The target is 5-carboxymethyl-2-hydroxymuconate Delta-isomerase from Legionella: MPLIILEYSNNIYPTPDIKAFFAKIHQLLEKELPTQLSSCKSRCVVHDSFYIGDGSIKNAFTHLAIKIMPGRTVEKKQQVLKEVMDIMNEFFQRYEGSMNLQKSVELMDLDVHYLKDFKSA

The starting binder is a nanobody (VHH): QVQLVESGGGLVQAGGSLRLSCAASGSVSSIFIMGWYRQAPGKERELVAAIILENGRTYYADSVKGRFTISRDNAKNTVYLQMNSLKPEDTAVYYCAAHLRGTKEDYWGQGTQVTVSS

Predicted structure:
Amino acid sequence: MPLIILEYSNNIYPTPDIKAFFAKIHQLLEKELPTQLSSCKSRCVVHDSFYIGDGSIKNAFTHLAIKIMPGRTVEKKQQVLKEVMDIMNEFFQRYEGSMNLQKSVELMDLDVHYLKDFKSA
Amino acid sequence: QVQLVESGGGLVQAGGSLRLSCAASGSVSSIFIMGWYRQAPGKERELVAAIILENGRTYYADSVKGRFTISRDNAKNTVYLQMNSLKPEDTAVYYCAAHLRGTKEDYWGQGTQVTVSS
């Protein structure tokens, strides 16, 4: 069920190792929510058009949105968010020496009107 | 250390064109992004255009999109700003900037005046 979307401005260079990043996010969610590894689906959007703060080209962003099935406590969600941010820092810290990089993470419940293709016997 | 020398400014009538040049010298291998900023009297300095030197990706302020073009000559460590369809609002001092890899330290040229008359 986890739907994971990473977005960042294309002034981040060299390109981050997105597959390694998502693999680590998936392992964290499998362990800590918990969830099934096979249910985690991640995608990345790199933005060619952006404007951040005062518009300086050194301003960059990265944002991770995670949608999960409802039912976890506020405390569990806060714990997971903290651990997800640690992974964000691990992968994106390398750009902070050159850029004014802002990082953010949000964890949301999926809408009650969520349907996936389900093959149950 | 990086030194930046701008050239190409001047006086031009509205609708006209100018081409600015910025030549970089010194420790040029550390330069990550080069760009043009401008400052009109009484206003804050604003980004006009920038280019990532390794991959050639470009960025433009909305106010100049479609009129200005930034380009680079890698062999000469020089960036250019082609300014077409100039307006009186483009009147400013234009500064070349070099943004270095691995530090937030930046280098700036002395500026070149662009004046667009009606």
């Amino acid at each position: 069920m986890p739907l994971i979307i990473l977005e960042y401005s294309n002034n981040i260079y060299p390109t981050p190792d997105i597959k390694a990043f998502f693999a680590k996010i998936h392992q964290l969610l499998e362990k800590e929510l918990p969830t099934q590894l096979s249910s985690c689906k991640s995608r990345c959007v790199v933005h060619d058009s952006f404007y951040i703060g005062d518009g300086s080209i050194k301003n960059a962003f990265t944002h991770l949105a995670i949608k999960i099935m409802p039912g976890r406590t506020v405390e569990k969600k806060q714990q997971v968010l903290k651990e997800v941010m640690d992974i964000m820092n691990e992968f994106f810290q390398r750009y902070e020496g050159s850029m004014n990089l802002q990082k953010s993470v949000e964890l949301m419940d999926l809408d009650v009107h969520y349907l996936k293709d389900f093959k149950s016997a | 250390q990086v030194q930046l020398v701008e050239s190409g400014g001047g006086l031009v009538q509205a609708g006209g064109s100018l081409r600015l040049s910025c030549a970089a010298s010194g420790s040029v291998s550390s330069i990550f992004i080069m760009g043009w900023y401008r400052q009109a009297p009484g206003k804050e300095r604003e980004l006009v255009a920038a280019i990532i030197l390794e991959n050639g990706r470009t960025y433009y302020a909305d106010s100049v999109k479609g009129r200005f073009t930034i380009s680079r000559d890698n062999a000469k460590n020089t960036v250019y700003l082609q300014m077409n369809s100039l307006k009186p609002e483009d009147t400013a001092v234009y500064y070349c900037a070099a943004h270095l890899r691995g530090t937030k330290e930046d280098y700036w040229g002395q500026g070149t005046q662009v004046t667009v008359s009606s």

The site comprises target loops around N10–Y13, F50, G55–K58 and M99, helical residues E96–S98, and strand residue N100. Numbering is sequential along each chain and follows no antibody scheme. All structures and binding outcomes here are computed, and none is measured. Each design modifies the best one so far, called the template.

The first design makes the replacement F32E in CDR1, where phenylalanine rests against target Y13 and M99. With F32E introduced, predicted affinity falls. No reliable pose emerges, and a carboxylate probably suits these largely nonpolar neighbors poorly.

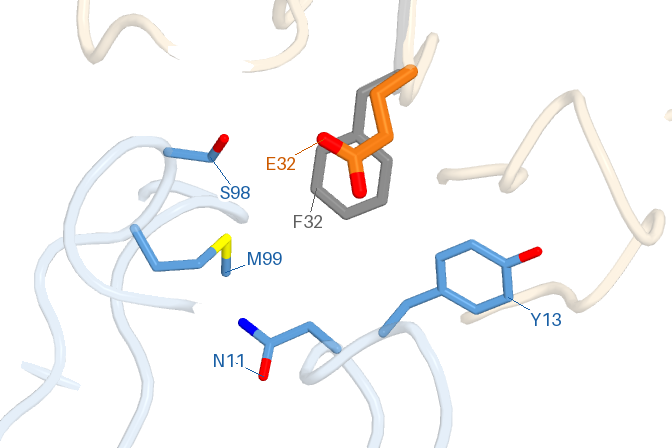
F32E is shown with target N11, Y13, S98 and M99, with the old side chain gray, the new one orange and target residues blue. Only one of the repeated predictions is pictured each time, with dashes for its possible hydrogen bonds; the description keeps to bonds found in a majority of the models.

Y59L replaces a CDR2 tyrosine that hydrogen-bonds to the backbone of target N10 and N11 and contacts both, along with F50 and I57. The predicted outcome is a loss of binding. The pose is uncertain, but leucine lacks both the hydroxyl and the broad ring, which may explain the loss.

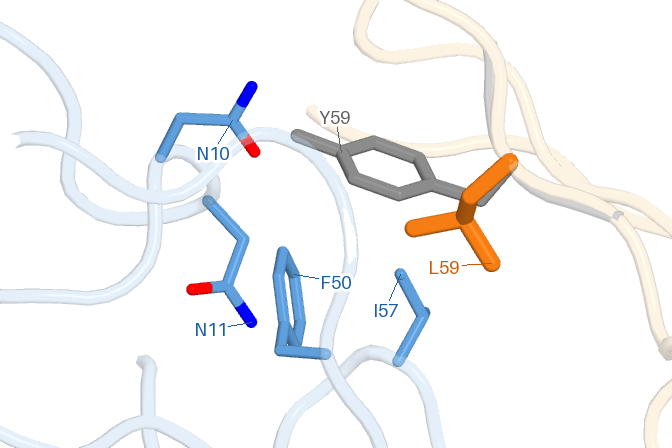
Y59L is overlaid on the template's pose beside target N10, N11, F50 and I57.

G102K and D106W alter CDR3, where the glycine backbone hydrogen-bonds to target S98 and the aspartate forms a salt bridge with target K58. Introduced into the template, the pair lowers predicted binding. The binder cannot be placed reliably. Removing the salt bridge is a plausible cause, although neither replacement is tested alone.

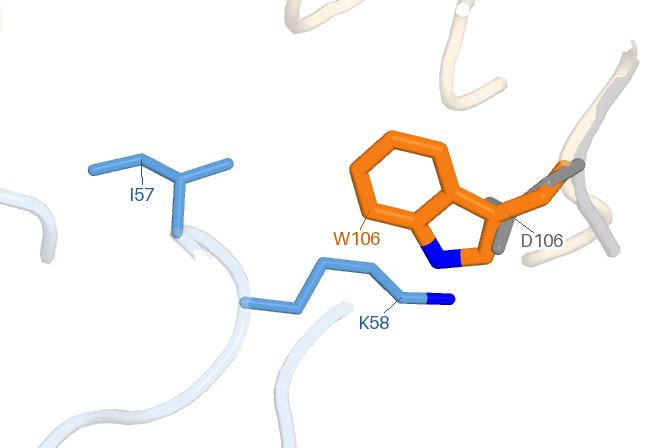
D106W is overlaid on the template's pose beside target I57 and K58.

N55I replaces a CDR2 asparagine that only grazes target Y13. Carrying it, the binder is greatly improved in predicted binding and becomes the template. The isoleucine lies against Y13, while binder R57 loses its packing against target N10. A nonpolar side chain probably covers the aromatic ring better than an amide does.

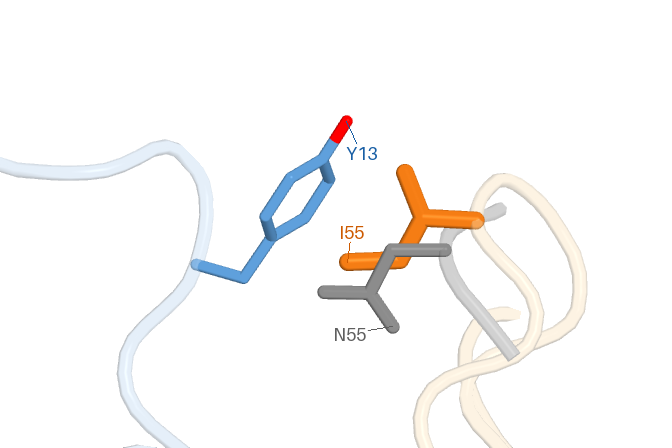
N55I is shown with target Y13.

H99V changes a CDR3 histidine that contacts target K58. With H99V introduced, predicted affinity rises, and the replacement is kept. Valine retains that contact. Binder Y59 gains a hydrogen bond to target N10, the binder L100 backbone gains one to target S98, and binder K104 now touches S98. The smaller side chain may let the loop settle closer.

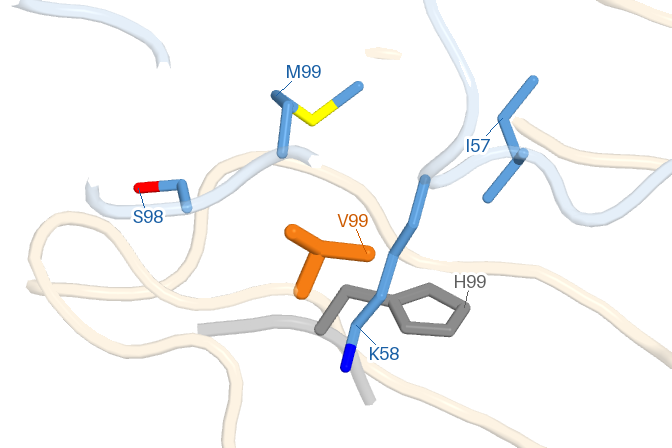
H99V is shown with target I57, K58, S98 and M99.

R57K exchanges a CDR2 arginine that, in this template, contacts target N10 and hydrogen-bonds to its backbone. The outcome is a large loss of predicted binding. Lysine keeps the contact without the bond, and the hydrogen bonds from binder Y59 to the N10 side chain and from the binder E105 backbone to target K58 also disappear. The guanidinium group's reach and geometry seem to matter beyond its charge.

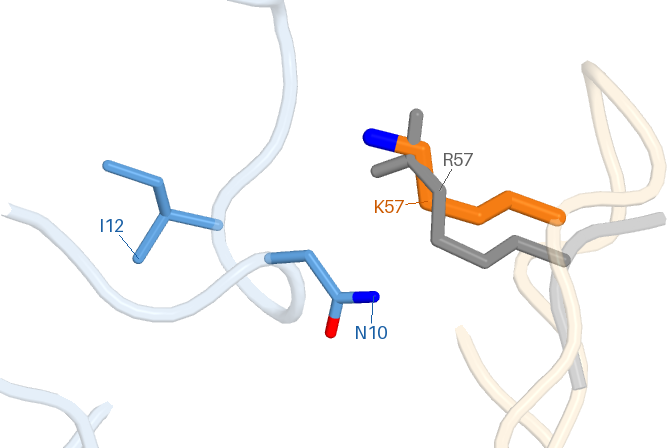
R57K is shown with target N10 and I12.

R101W and G102N replace a CDR3 arginine that only brushes target S98 and the glycine whose backbone bonds to it. Together they produce a gain in predicted binding, and both enter the template. Tryptophan reaches target Y13 and P14, and asparagine preserves the backbone bond, though binder E105 loses its bond to target K58. The new aromatic packing is a likely contributor, but the two effects are not separated.

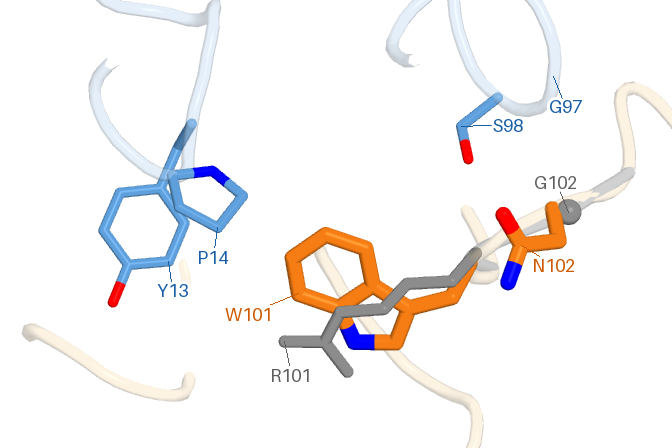
R101W and G102N are shown with target Y13, P14, G97 and S98.

E54P replaces a CDR2 glutamate that touches and hydrogen-bonds to target Y13. Carrying it, the binder is severely impaired in predicted binding. Proline still touches Y13 but forms no hydrogen bond. Binder I52 gains contact with target N11, while binder Y59 loses its bond to the target N10 side chain. The missing bonds and a more constrained backbone may both contribute.

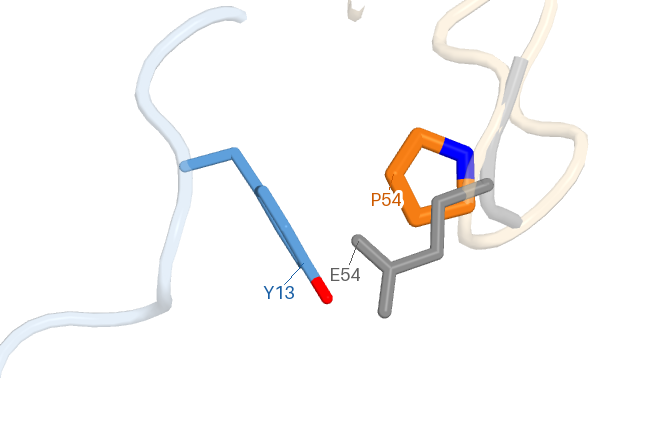
E54P is shown with target Y13.

E54T and I55L change the same glutamate and the adjacent isoleucine, both in contact with target Y13. With these introduced, predicted affinity falls sharply, and no dependable pose results. Threonine may be too short for the hydrogen bond, or leucine may fit the ring less well.

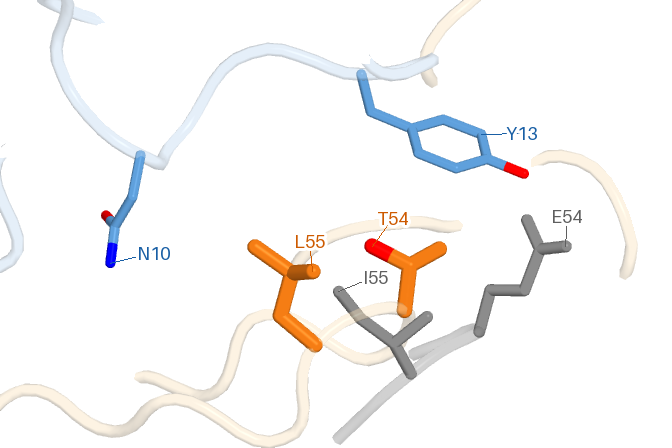
E54T and I55L are shown with target N10 and Y13.

F32W enlarges the ring beside target Y13 and M99, while Y59K, in the same design, replaces the tyrosine that bonds to target N10 and also contacts N11, F50 and I57. The predicted outcome is a large loss of binding. The pose is unresolved, and either added bulk or the missing tyrosine could be responsible.

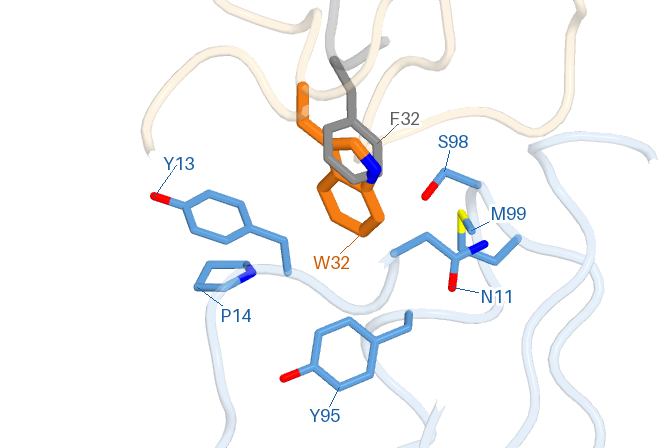
F32W is shown with target N11, Y13, P14, Y95, S98 and M99.

F32W is next made alone, again replacing the phenylalanine against target Y13 and M99. Introduced into the template, it produces a large loss in predicted binding. Tryptophan keeps both contacts and adds target S98, but binder W101 loses contact with Y13. The two indole rings may compete for space.

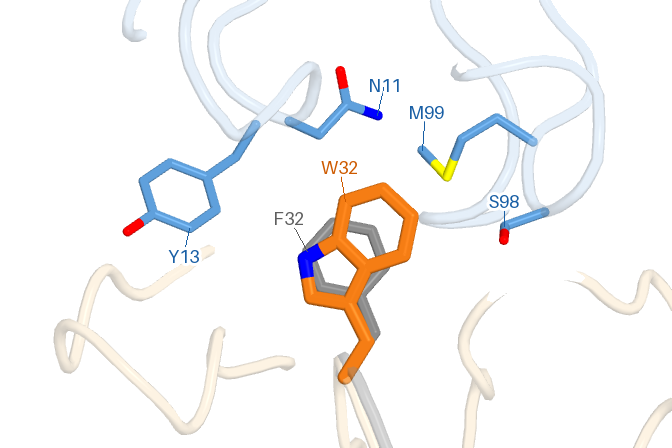
F32W is shown with target N11, Y13, S98 and M99.

K104Y replaces a CDR3 lysine that contacts target S98 and bonds through its backbone to target K58 and G97. Carrying it, the binder is predicted to bind far more weakly. Tyrosine preserves these interactions and adds target M99, so the contacts do not explain the result. Lost charge or flexibility is a possibility.

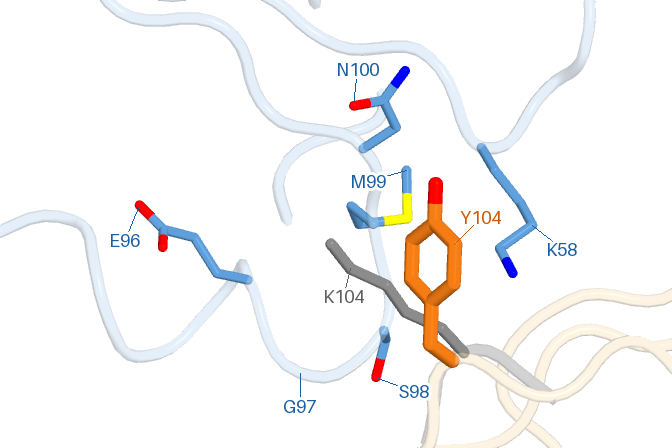
K104Y is shown with target K58 and E96–N100.

F32W returns with N102M, altering the phenylalanine beside target Y13 and M99 and the asparagine whose backbone bonds to target S98. With both introduced, predicted affinity drops steeply. Those contacts persist, but binder W101 again loses target Y13. Because F32W alone behaves similarly, the effect of methionine remains unknown.

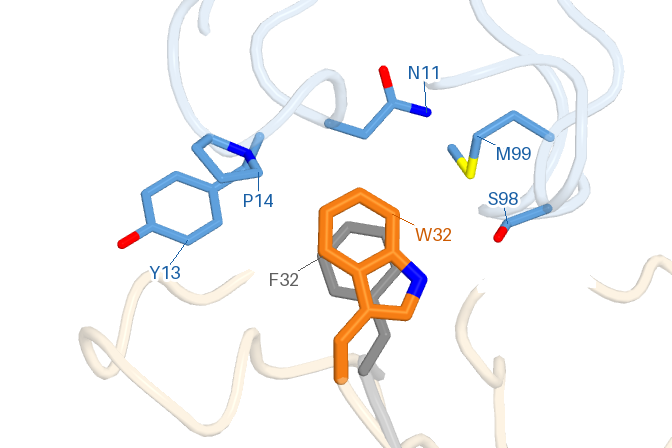
F32W is shown with target N11, Y13, P14, S98 and M99.

K104R revisits the lysine that touches target S98 and bonds through its backbone to K58 and G97. The outcome is no real change in predicted binding, and the template keeps lysine. Arginine makes the same contacts. Taken with K104Y, this suggests a preference for a flexible, positively charged side chain.

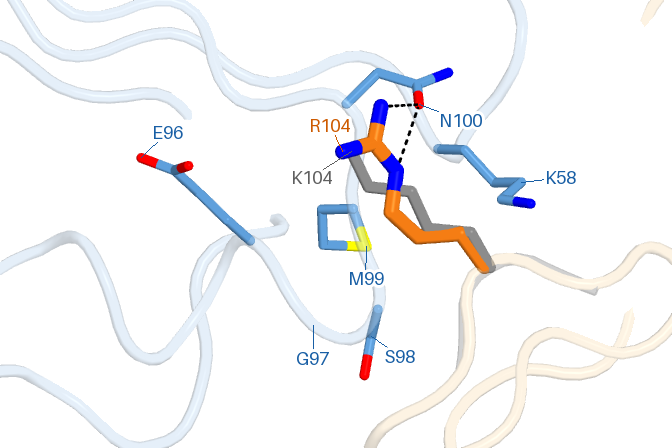
K104R is shown with target K58 and E96–N100.

R57Y and V99L replace the arginine bonded to the target N10 backbone and the valine against target K58. In the template, they produce a large loss in predicted binding. No trustworthy pose is obtained. Losing the arginine's bond would be consistent with R57K, although the larger leucine may also interfere.

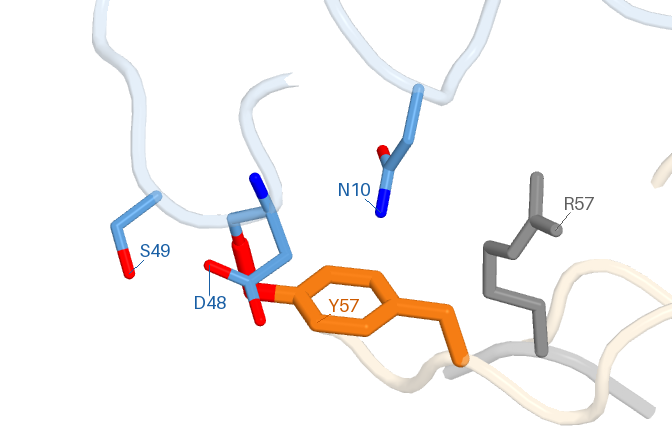
R57Y is shown with target N10, D48 and S49.

W101Y changes the aromatic residue lying against target Y13 and P14. Carrying it, the binder is impaired in predicted binding. Tyrosine only skims target Y13 and S98, and binder I52 loses its contact with Y13. The larger indole appears better able to span Y13 and P14.

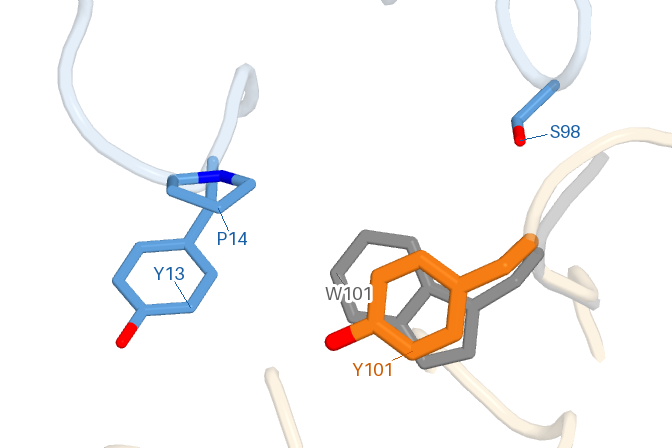
W101Y is shown with target Y13, P14 and S98.

The best design overall carries N55I, H99V, R101W and G102N. Its interface is confidently modelled, and it is predicted to bind far better than the starting nanobody.

Its sequence is: QVQLVESGGGLVQAGGSLRLSCAASGSVSSIFIMGWYRQAPGKERELVAAIILEIGRTYYADSVKGRFTISRDNAKNTVYLQMNSLKPEDTAVYYCAAVLWNTKEDYWGQGTQVTVSS

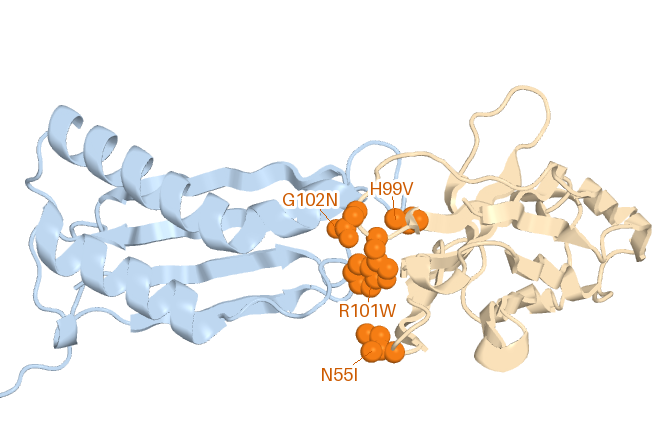
The final complex is shown with the target pale blue, the binder pale orange, and the side chains changed by N55I, H99V, R101W and G102N as orange spheres.

The predictions favor a binder that surrounds target Y13 with closely fitted nonpolar side chains: phenylalanine at 32, isoleucine at 52 and 55, and tryptophan at 101, which also reaches target P14. Glutamate at 54 adds a hydrogen bond to Y13. Around target N10, they favor arginine at 57 and tyrosine at 59, each combining packing with hydrogen bonding. Binder I33, Y37, L47 and A50 meet target I57, although alternatives there are untested.

In CDR3, the favored arrangement places a compact valine at 99 and an aspartate at 106 against target K58, with lysine or arginine at 104. The backbone of binder residues 100 and 102–104 supplies hydrogen bonds to target K58, G97 and S98. The predictions disfavor negative charge or a larger ring at 32, proline at 54, lysine at 57, leucine at 59, and tyrosine at 101 or 104. Added contact alone does not ensure better predicted binding, as F32W and K104Y show.